The target is the CPBP family intramembrane glutamic endopeptidase from Streptococcus hyovaginalis.

Target sequence: MLSPLPFKWWHPVVAMVTFVAMLKGNFWILQIFPTSGNSNEQALSAIISYGQGPFAIYGYLIWVGLMAPTFEELFFRLTLMTSYFKESRFYMDVLFSSFCFMAVHMHSWSDFGTPFALTFFLTGVSFGLVFKWTKSIIWVVLLHMANNALANWDLIEAFILH

Starting minibinder sequence: MSPKEILKEKLEFVKAISAIAISKIDDEEDKEIAILITKLFLAQLKIGNFIFNSPDSDDEDIKEGIEAKKEFKENFKELFEKLLKKLQ

Here is the predicted structure of the unmutated complex.
């Protein structure tokens, strides 16, 4: 399960192409089926309502930008994909882990029927594909960190970059 | 469903799928690492729930959040030590 971290010259290419395709796919899903109350708005509303100020926001950004991506990928990719349907020719290892990834991010049973669920599933599939093709946990952690940074870019710009 | 009931169902789901995953691991050191990863992820779910639901937190929720942070720190230290050993 913890094999040496492989590196091949094409790993960055596959990771970036897959990441860009994921970003475009999620963008188009939300353009076709717009929703309100995304996770950034929920987090901001909670922090503002609680009156925590900038330290709570910095803590949130460190958590969602660095810590959560790391331990989510350790669980869903490193642990689940190497145990369930390991190295499946039919990509069932990707599909199962991506379903579990989506399911953990839902806040009610009705969420499973929303475009929100589809974006989490697509994101999970994208990270699963990169992990399956590169065998590298580092690439998927970095992509997940990048994705969460983009999702919270307004907060990063406002409270860190100015 | 309430945020607390949702968290409970997520924790039970993760415990169930991880138990099967861990049972499939033959190497004892890898099994211990998978157990630590699972404990860290469970603790993360509790911490995330506290962050997202801070305005509605009661005293029990705050106590659970504090315990989750302690569990995370302890399990992260152990995982880090095991990973360092593997890199030697």
């Amino acid at each position: 399960m913890l094999s040496p971290l492989p590196f091949k010259w094409w790993h960055p290419v596959v990771a970036m192409v897959t990441f860009v395709a994921m970003l475009k796919g999620n963008f188009w899903i939300l353009q076709i089926f717009p929703t309100s109350g995304n996770s950034n708005e929920q987090a901001l509303s909670a922090i503002i309502s609680y009156g925590q100020g900038p330290f709570a926001i910095y803590g949130y950004l460190i958590w969602v930008g660095l810590m959560a991506p790391t331990f989510e990928e350790l669980f869903f990719r490193l642990t689940l994909m190497t145990s369930y349907f390991k190295e499946s020719r039919f990509y069932m290892d990707v599909l199962f882990s991506s379903f579990c990834f989506m399911a953990v991010h839902m806040h009610s049973w009705s969420d499973f029927g929303t475009p929100f669920a589809l974006t989490f599933f697509l994101t999970g599939v994208s990270f699963g594909l990169v992990f399956k093709w590169t065998k590298s946990i580092i690439w998927v952690v970095l992509l997940h960190m990048a994705n969460n940074a983009l999702a919270n870019w307004d907060l990063i710009e406002a409270f860190i970059l100015h | 469903m309430s945020p607390k009931e949702i968290l409970k169902e997520k924790l039970e789901f993760v415990k169930a799928i991880s138990a099967i995953a861990i049972s499939k691991i033959d190497d004892e050191e890898d099994k211990e690492i998978a157990i630590l990863i699972t404990k860290l992820f469970l603790a993360q779910l509790k911490i995330g729930n506290f962050i997202f639901n801070s305005p509605d937190s009661d005293d029990e929720d705050i106590k659970e959040g504090i315990e989750a942070k302690k569990e995370f720190k302890e399990n992260f230290k152990e995982l880090f030590e095991k990973l360092l050993k593997k890199l030697q």

All structures and binding outcomes here are computed predictions, not measurements.

The binder swap S54Y is worth a look, because it leaves predicted binding about where it was. The loop serine rests against target Y50, whereas the tyrosine only grazes target Q52. The larger side chain finds no firm contact, and the starting design remains the baseline.

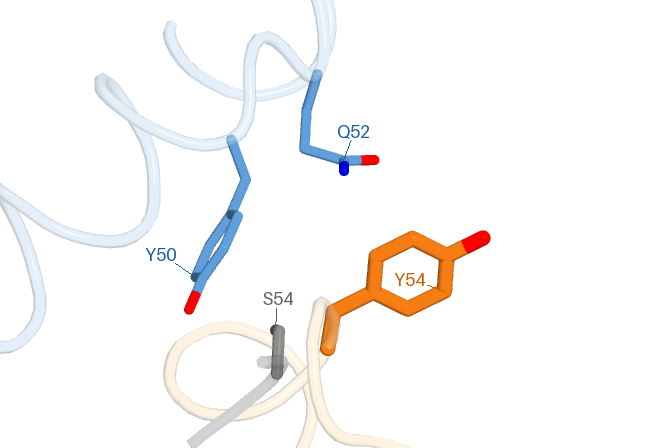
S54Y near target Y50 and Q52, with the old side chain in gray, the new one in orange and target residues in blue. Dashes in these pictures mark polar contacts in a single prediction; the text goes by what most predictions agree on, which may be fewer bonds.

For A21G, the predicted effect on binding is neutral. In helix 1, the alanine contacts target Y84 and makes a backbone hydrogen bond to target S83; glycine only brushes both. Binder Q44 also loses its hydrogen bond to target E72. These contacts seem dispensable, but the swap is not kept.

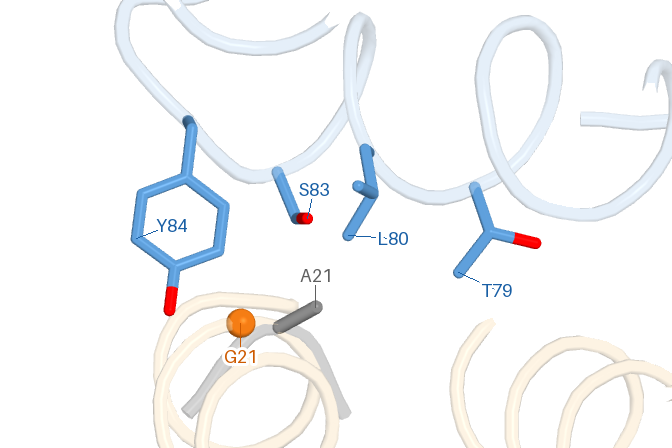
A21G beside target T79, L80, S83 and Y84.

If F41R is introduced, the predicted verdict is weaker binding. The phenylalanine in helix 2 lies against target E72, F75 and F76. Arginine keeps both aromatic neighbors and forms a salt bridge with E72, which probably fails to repay the cost of putting a charge in such nonpolar surroundings. The baseline keeps F41.

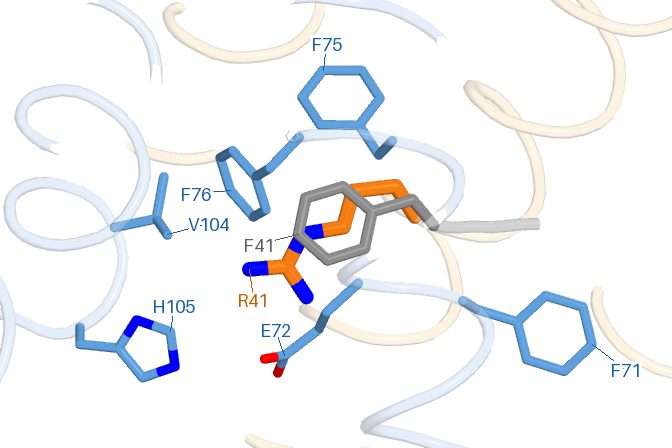
F41R among target residues including E72, F75 and F76.

Compared with the baseline, I37N/S54N is predicted to preserve affinity. In helix 2, I37 touches target L74 and F75. Asparagine gives up F75 but hydrogen-bonds to target T79 and the L74 backbone, perhaps an even trade. Binder N54 stays against target Y50, while binder D30 loses its hydrogen bond to target M1. Neither swap is carried forward.

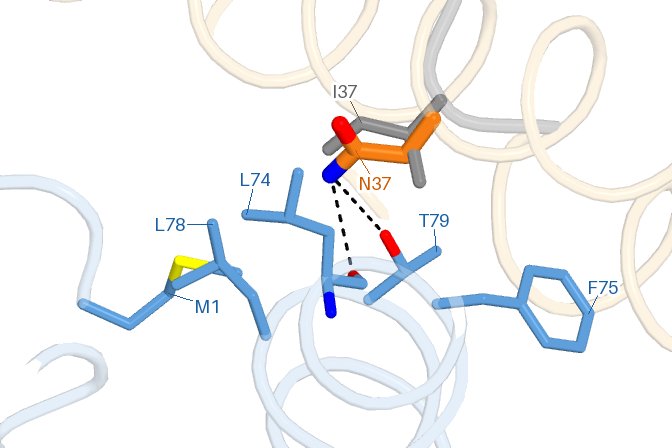
I37N with target M1, L74, F75, L78 and T79.

In the event of D30S, affinity is expected to stay put. The helix 2 aspartate both touches target M1 and hydrogen-bonds to its backbone. Serine keeps the touch without the bond, suggesting that this bond contributes little. The baseline is unchanged.

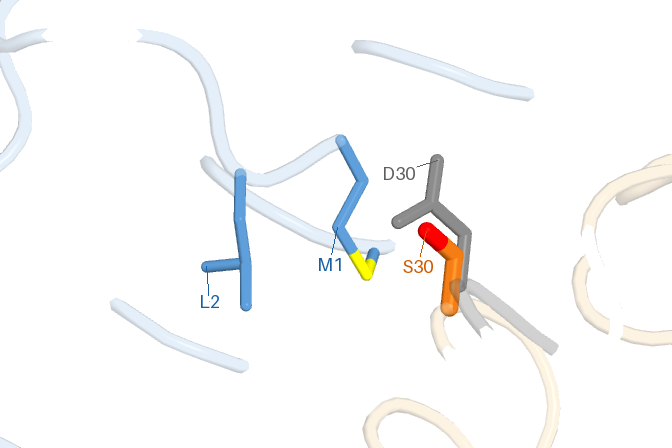
D30S next to target M1 and L2.

With I17V/I37N, the modelled binder appears to bind about as tightly. In helix 1, the shorter valine loses target F75 and C100 but keeps L80 and the backbone hydrogen bond to Y84, which it now also leans against. Binder N37 again exchanges target F75 for hydrogen bonds to L74 and T79. The mutant is tolerated but not adopted.

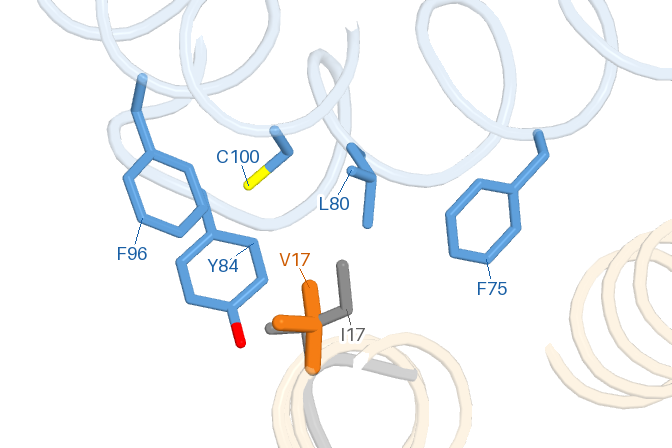
I17V with target F75, L80, Y84, F96 and C100.

I37E/L45M merits a look, because it hardly moves predicted binding. Binder E37 leaves target F75, lies along L74 and L78, and hydrogen-bonds to T79, whose hydroxyl may explain why this position accepts polar groups. Further along helix 2, L45 only skims target V104, and methionine finds no lasting partner. The baseline stands.

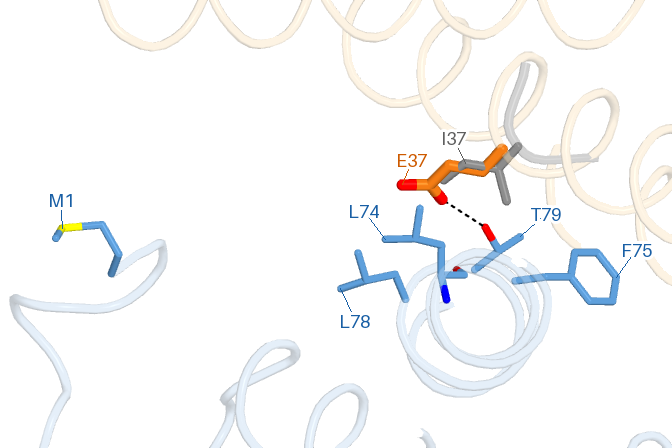
I37E with target M1, L74, F75, L78 and T79.

For F41Y/F52M, the predicted effect on binding is favorable. Binder Y41 retains target E72, F75 and F76 and adds F71. At the end of helix 2, F52 reaches only target A43, whereas methionine also reaches N40, Y60 and W63, and neighboring binder I51 gains target Y60. A flexible chain may fit this surface better than a rigid ring, though this mutant cannot separate the two swaps. Both enter the baseline.

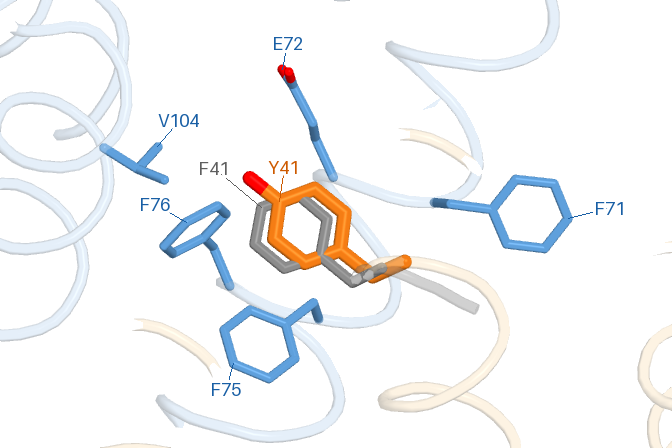
F41Y among target F71, E72, F75, F76 and V104.

If S54Y is introduced on this new baseline, the predicted verdict is improvement. Here the serine has no stable target contact, and tyrosine again just grazes target Q52, while binder T38 regains contact with target F75. These contacts do not readily explain the gain. Since the same swap is neutral in the starting design, its value seems to depend on the surrounding sequence. Y54 joins the baseline.

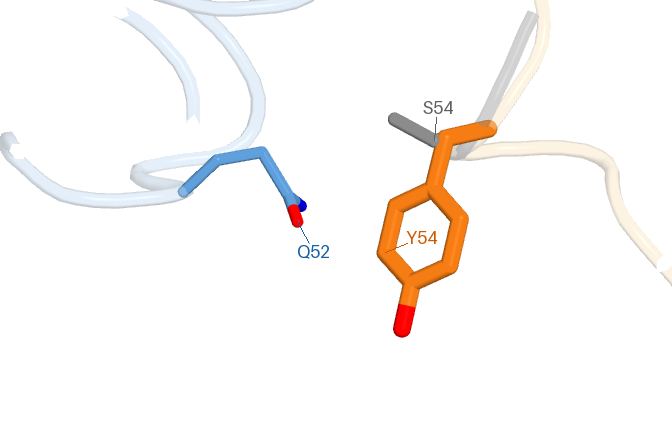
S54Y near target Q52.

Compared with the baseline, F72D is predicted to reduce affinity. From helix 3, the phenylalanine covers target M67 and F71, while aspartate makes no sustained contact. A short, charged side chain is presumably a poor partner for this hydrophobic patch, and new contacts from binder Y41 and Q44 to target F71 do not make up the loss. The binder keeps F72.

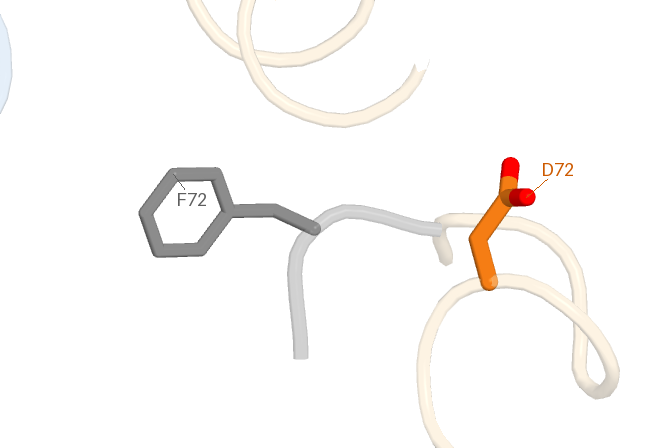
F72D, with the old binder laid onto the new pose and no target residue close enough to draw.

In the event of L83Y, computed affinity stays about level. The helix 3 leucine sits against target L2, which tyrosine scarcely reaches. Binder L87 picks up that contact as binder K86 loses it, so this edge of the interface seems able to rearrange. The swap is set aside.

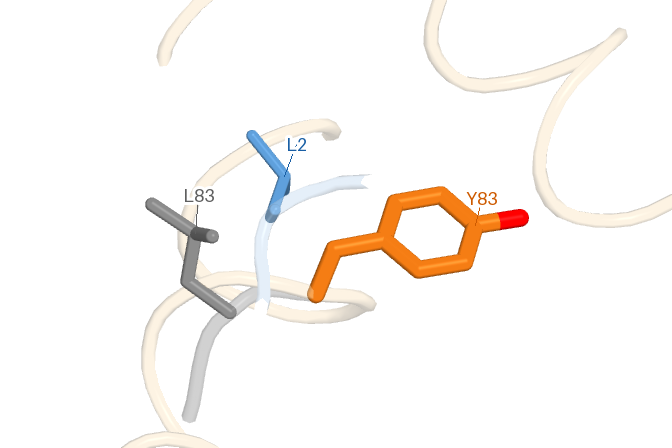
L83Y beside target L2.

With D30W/Y41H, the modelled binder appears to bind far less tightly. In the baseline, D30 holds target M1, and Y41 meets target E72, F75 and F76. The mutant cannot be placed reliably on the target, so there are no new contacts to interpret, and this result alone cannot assign the loss to either swap. Neither is kept.

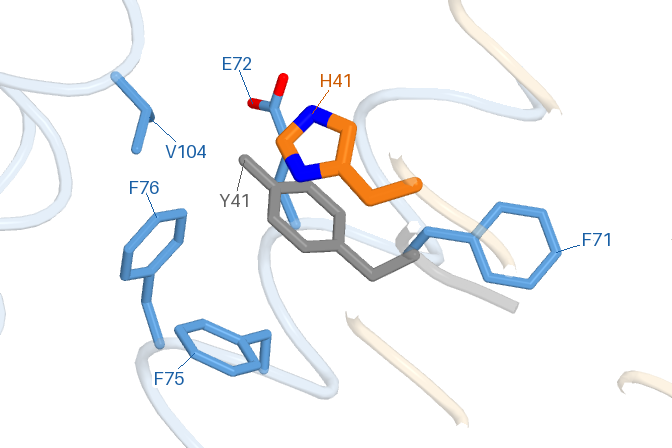
Y41H with target F71, E72, F75, F76 and V104.

K10Y/P55W is worth a look, because it impairs predicted binding. In helix 1, K10 touches target V104 and hydrogen-bonds to its backbone; tyrosine does the same with both V104 and M106. In the binder loop, tryptophan meets target Y50 as proline does, while elsewhere binder T38 loses target F75. The local contacts do not explain the decline. Losing proline's rigidity or lysine's charge could matter, but neither swap is tested alone, and both are dropped.

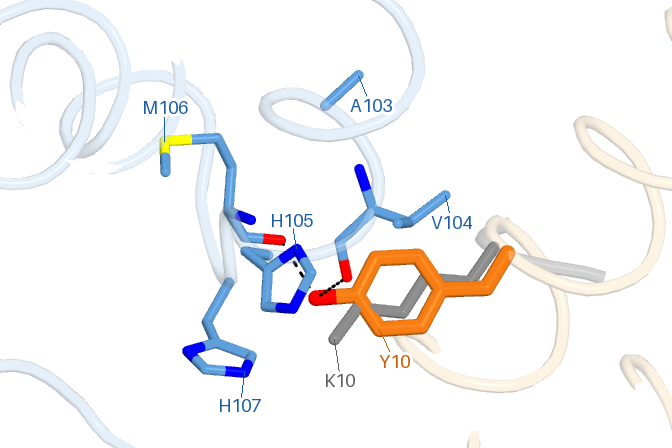
K10Y alongside target A103, V104, H105, M106 and H107.

For Y41F/L83I, the predicted effect on binding is neutral. Phenylalanine keeps the tyrosine's contacts with target E72, F75 and F76, and isoleucine keeps target L2. The hydroxyl at binder position 41 therefore looks unnecessary. That hints at F52M as the source of the earlier joint gain, although the accompanying L83I prevents a clean comparison. The baseline stays as it is.

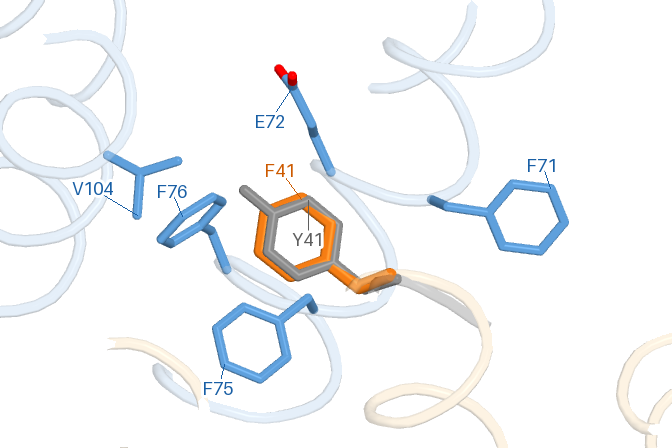
Y41F among target F71, E72, F75, F76 and V104.

If Y41H is introduced alone, the predicted verdict is essentially no change. Histidine holds the same target E72, F75 and F76, so a flat ring seems to be what this site prefers. The large loss with D30W/Y41H now points to D30W, either by itself or in combination with histidine. Because serine is tolerated at binder position 30, bulk is a likelier cause than a lost hydrogen bond. The baseline retains Y41.

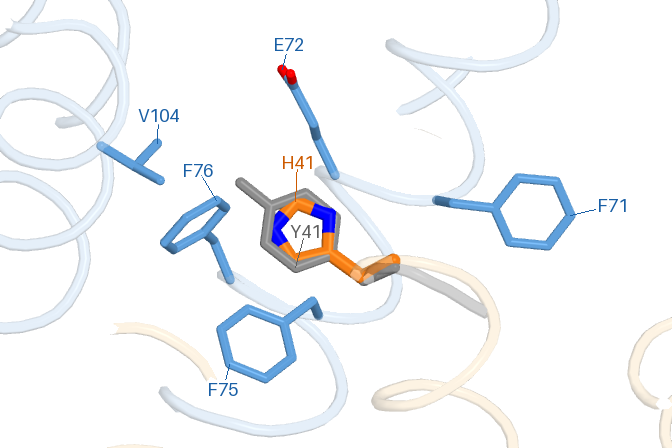
Y41H among target F71, E72, F75, F76 and V104.

Compared with the baseline, M52Y is predicted to reduce affinity sharply. Methionine here contacts target A43 and W63, and tyrosine keeps both and adds Y60, so the contacts alone do not account for the drop. A rigid ring with a polar hydroxyl may sit badly where a flexible, nonpolar chain can adapt. The binder keeps M52.

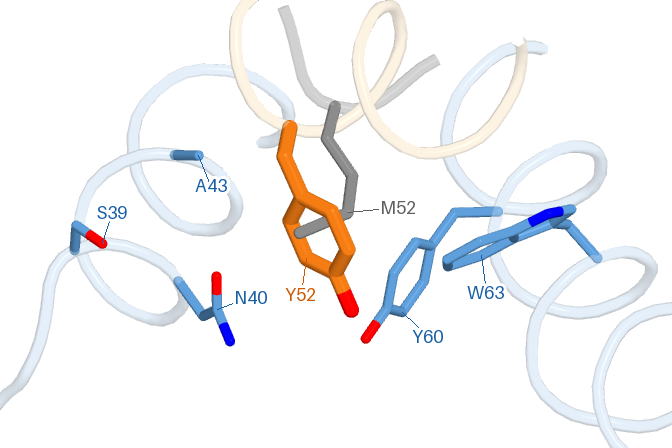
M52Y with target S39, N40, A43, Y60 and W63.

The best design is the baseline carrying F41Y/F52M/S54Y. It is predicted to bind far better than the starting design, and its interface is modelled with confidence.

Final sequence: MSPKEILKEKLEFVKAISAIAISKIDDEEDKEIAILITKLYLAQLKIGNFIMNYPDSDDEDIKEGIEAKKEFKENFKELFEKLLKKLQ

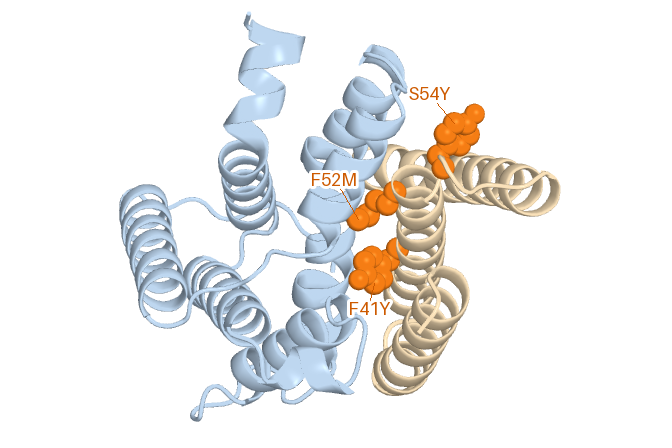
The final complex, with the target in pale blue, the binder in pale orange and side chains that differ from the start as orange spheres.

The predictions favor a largely hydrophobic binder face spread over three helices. Binder V14, I17, S18, I37, T38 and Y41 surround target F75, while binder I20, A21 and K24 meet target Y84. Binder L40, F72 and F76 cover target F71, and binder Q44, I51 and M52 engage target W63.

The clearest preferences on the binder are a ring at position 41 (F, Y or H), flexible methionine at 52, and the hydrophobic phenylalanine at 72. Tyrosine at 54 helps once F41Y/F52M is present. Positions 21 and 83 are more forgiving, and 37 accepts polar side chains that reach target T79, at least in the paired swaps tried.

The predictions argue against arginine at binder position 41, aspartate at 72, the K10Y/P55W pair, and especially tyrosine at 52 and D30W alongside Y41H. An added salt bridge, hydrogen bond or aromatic contact is not enough reason to keep a swap, since this target appears to favor side chains that match the shape and nonpolar character of its surface.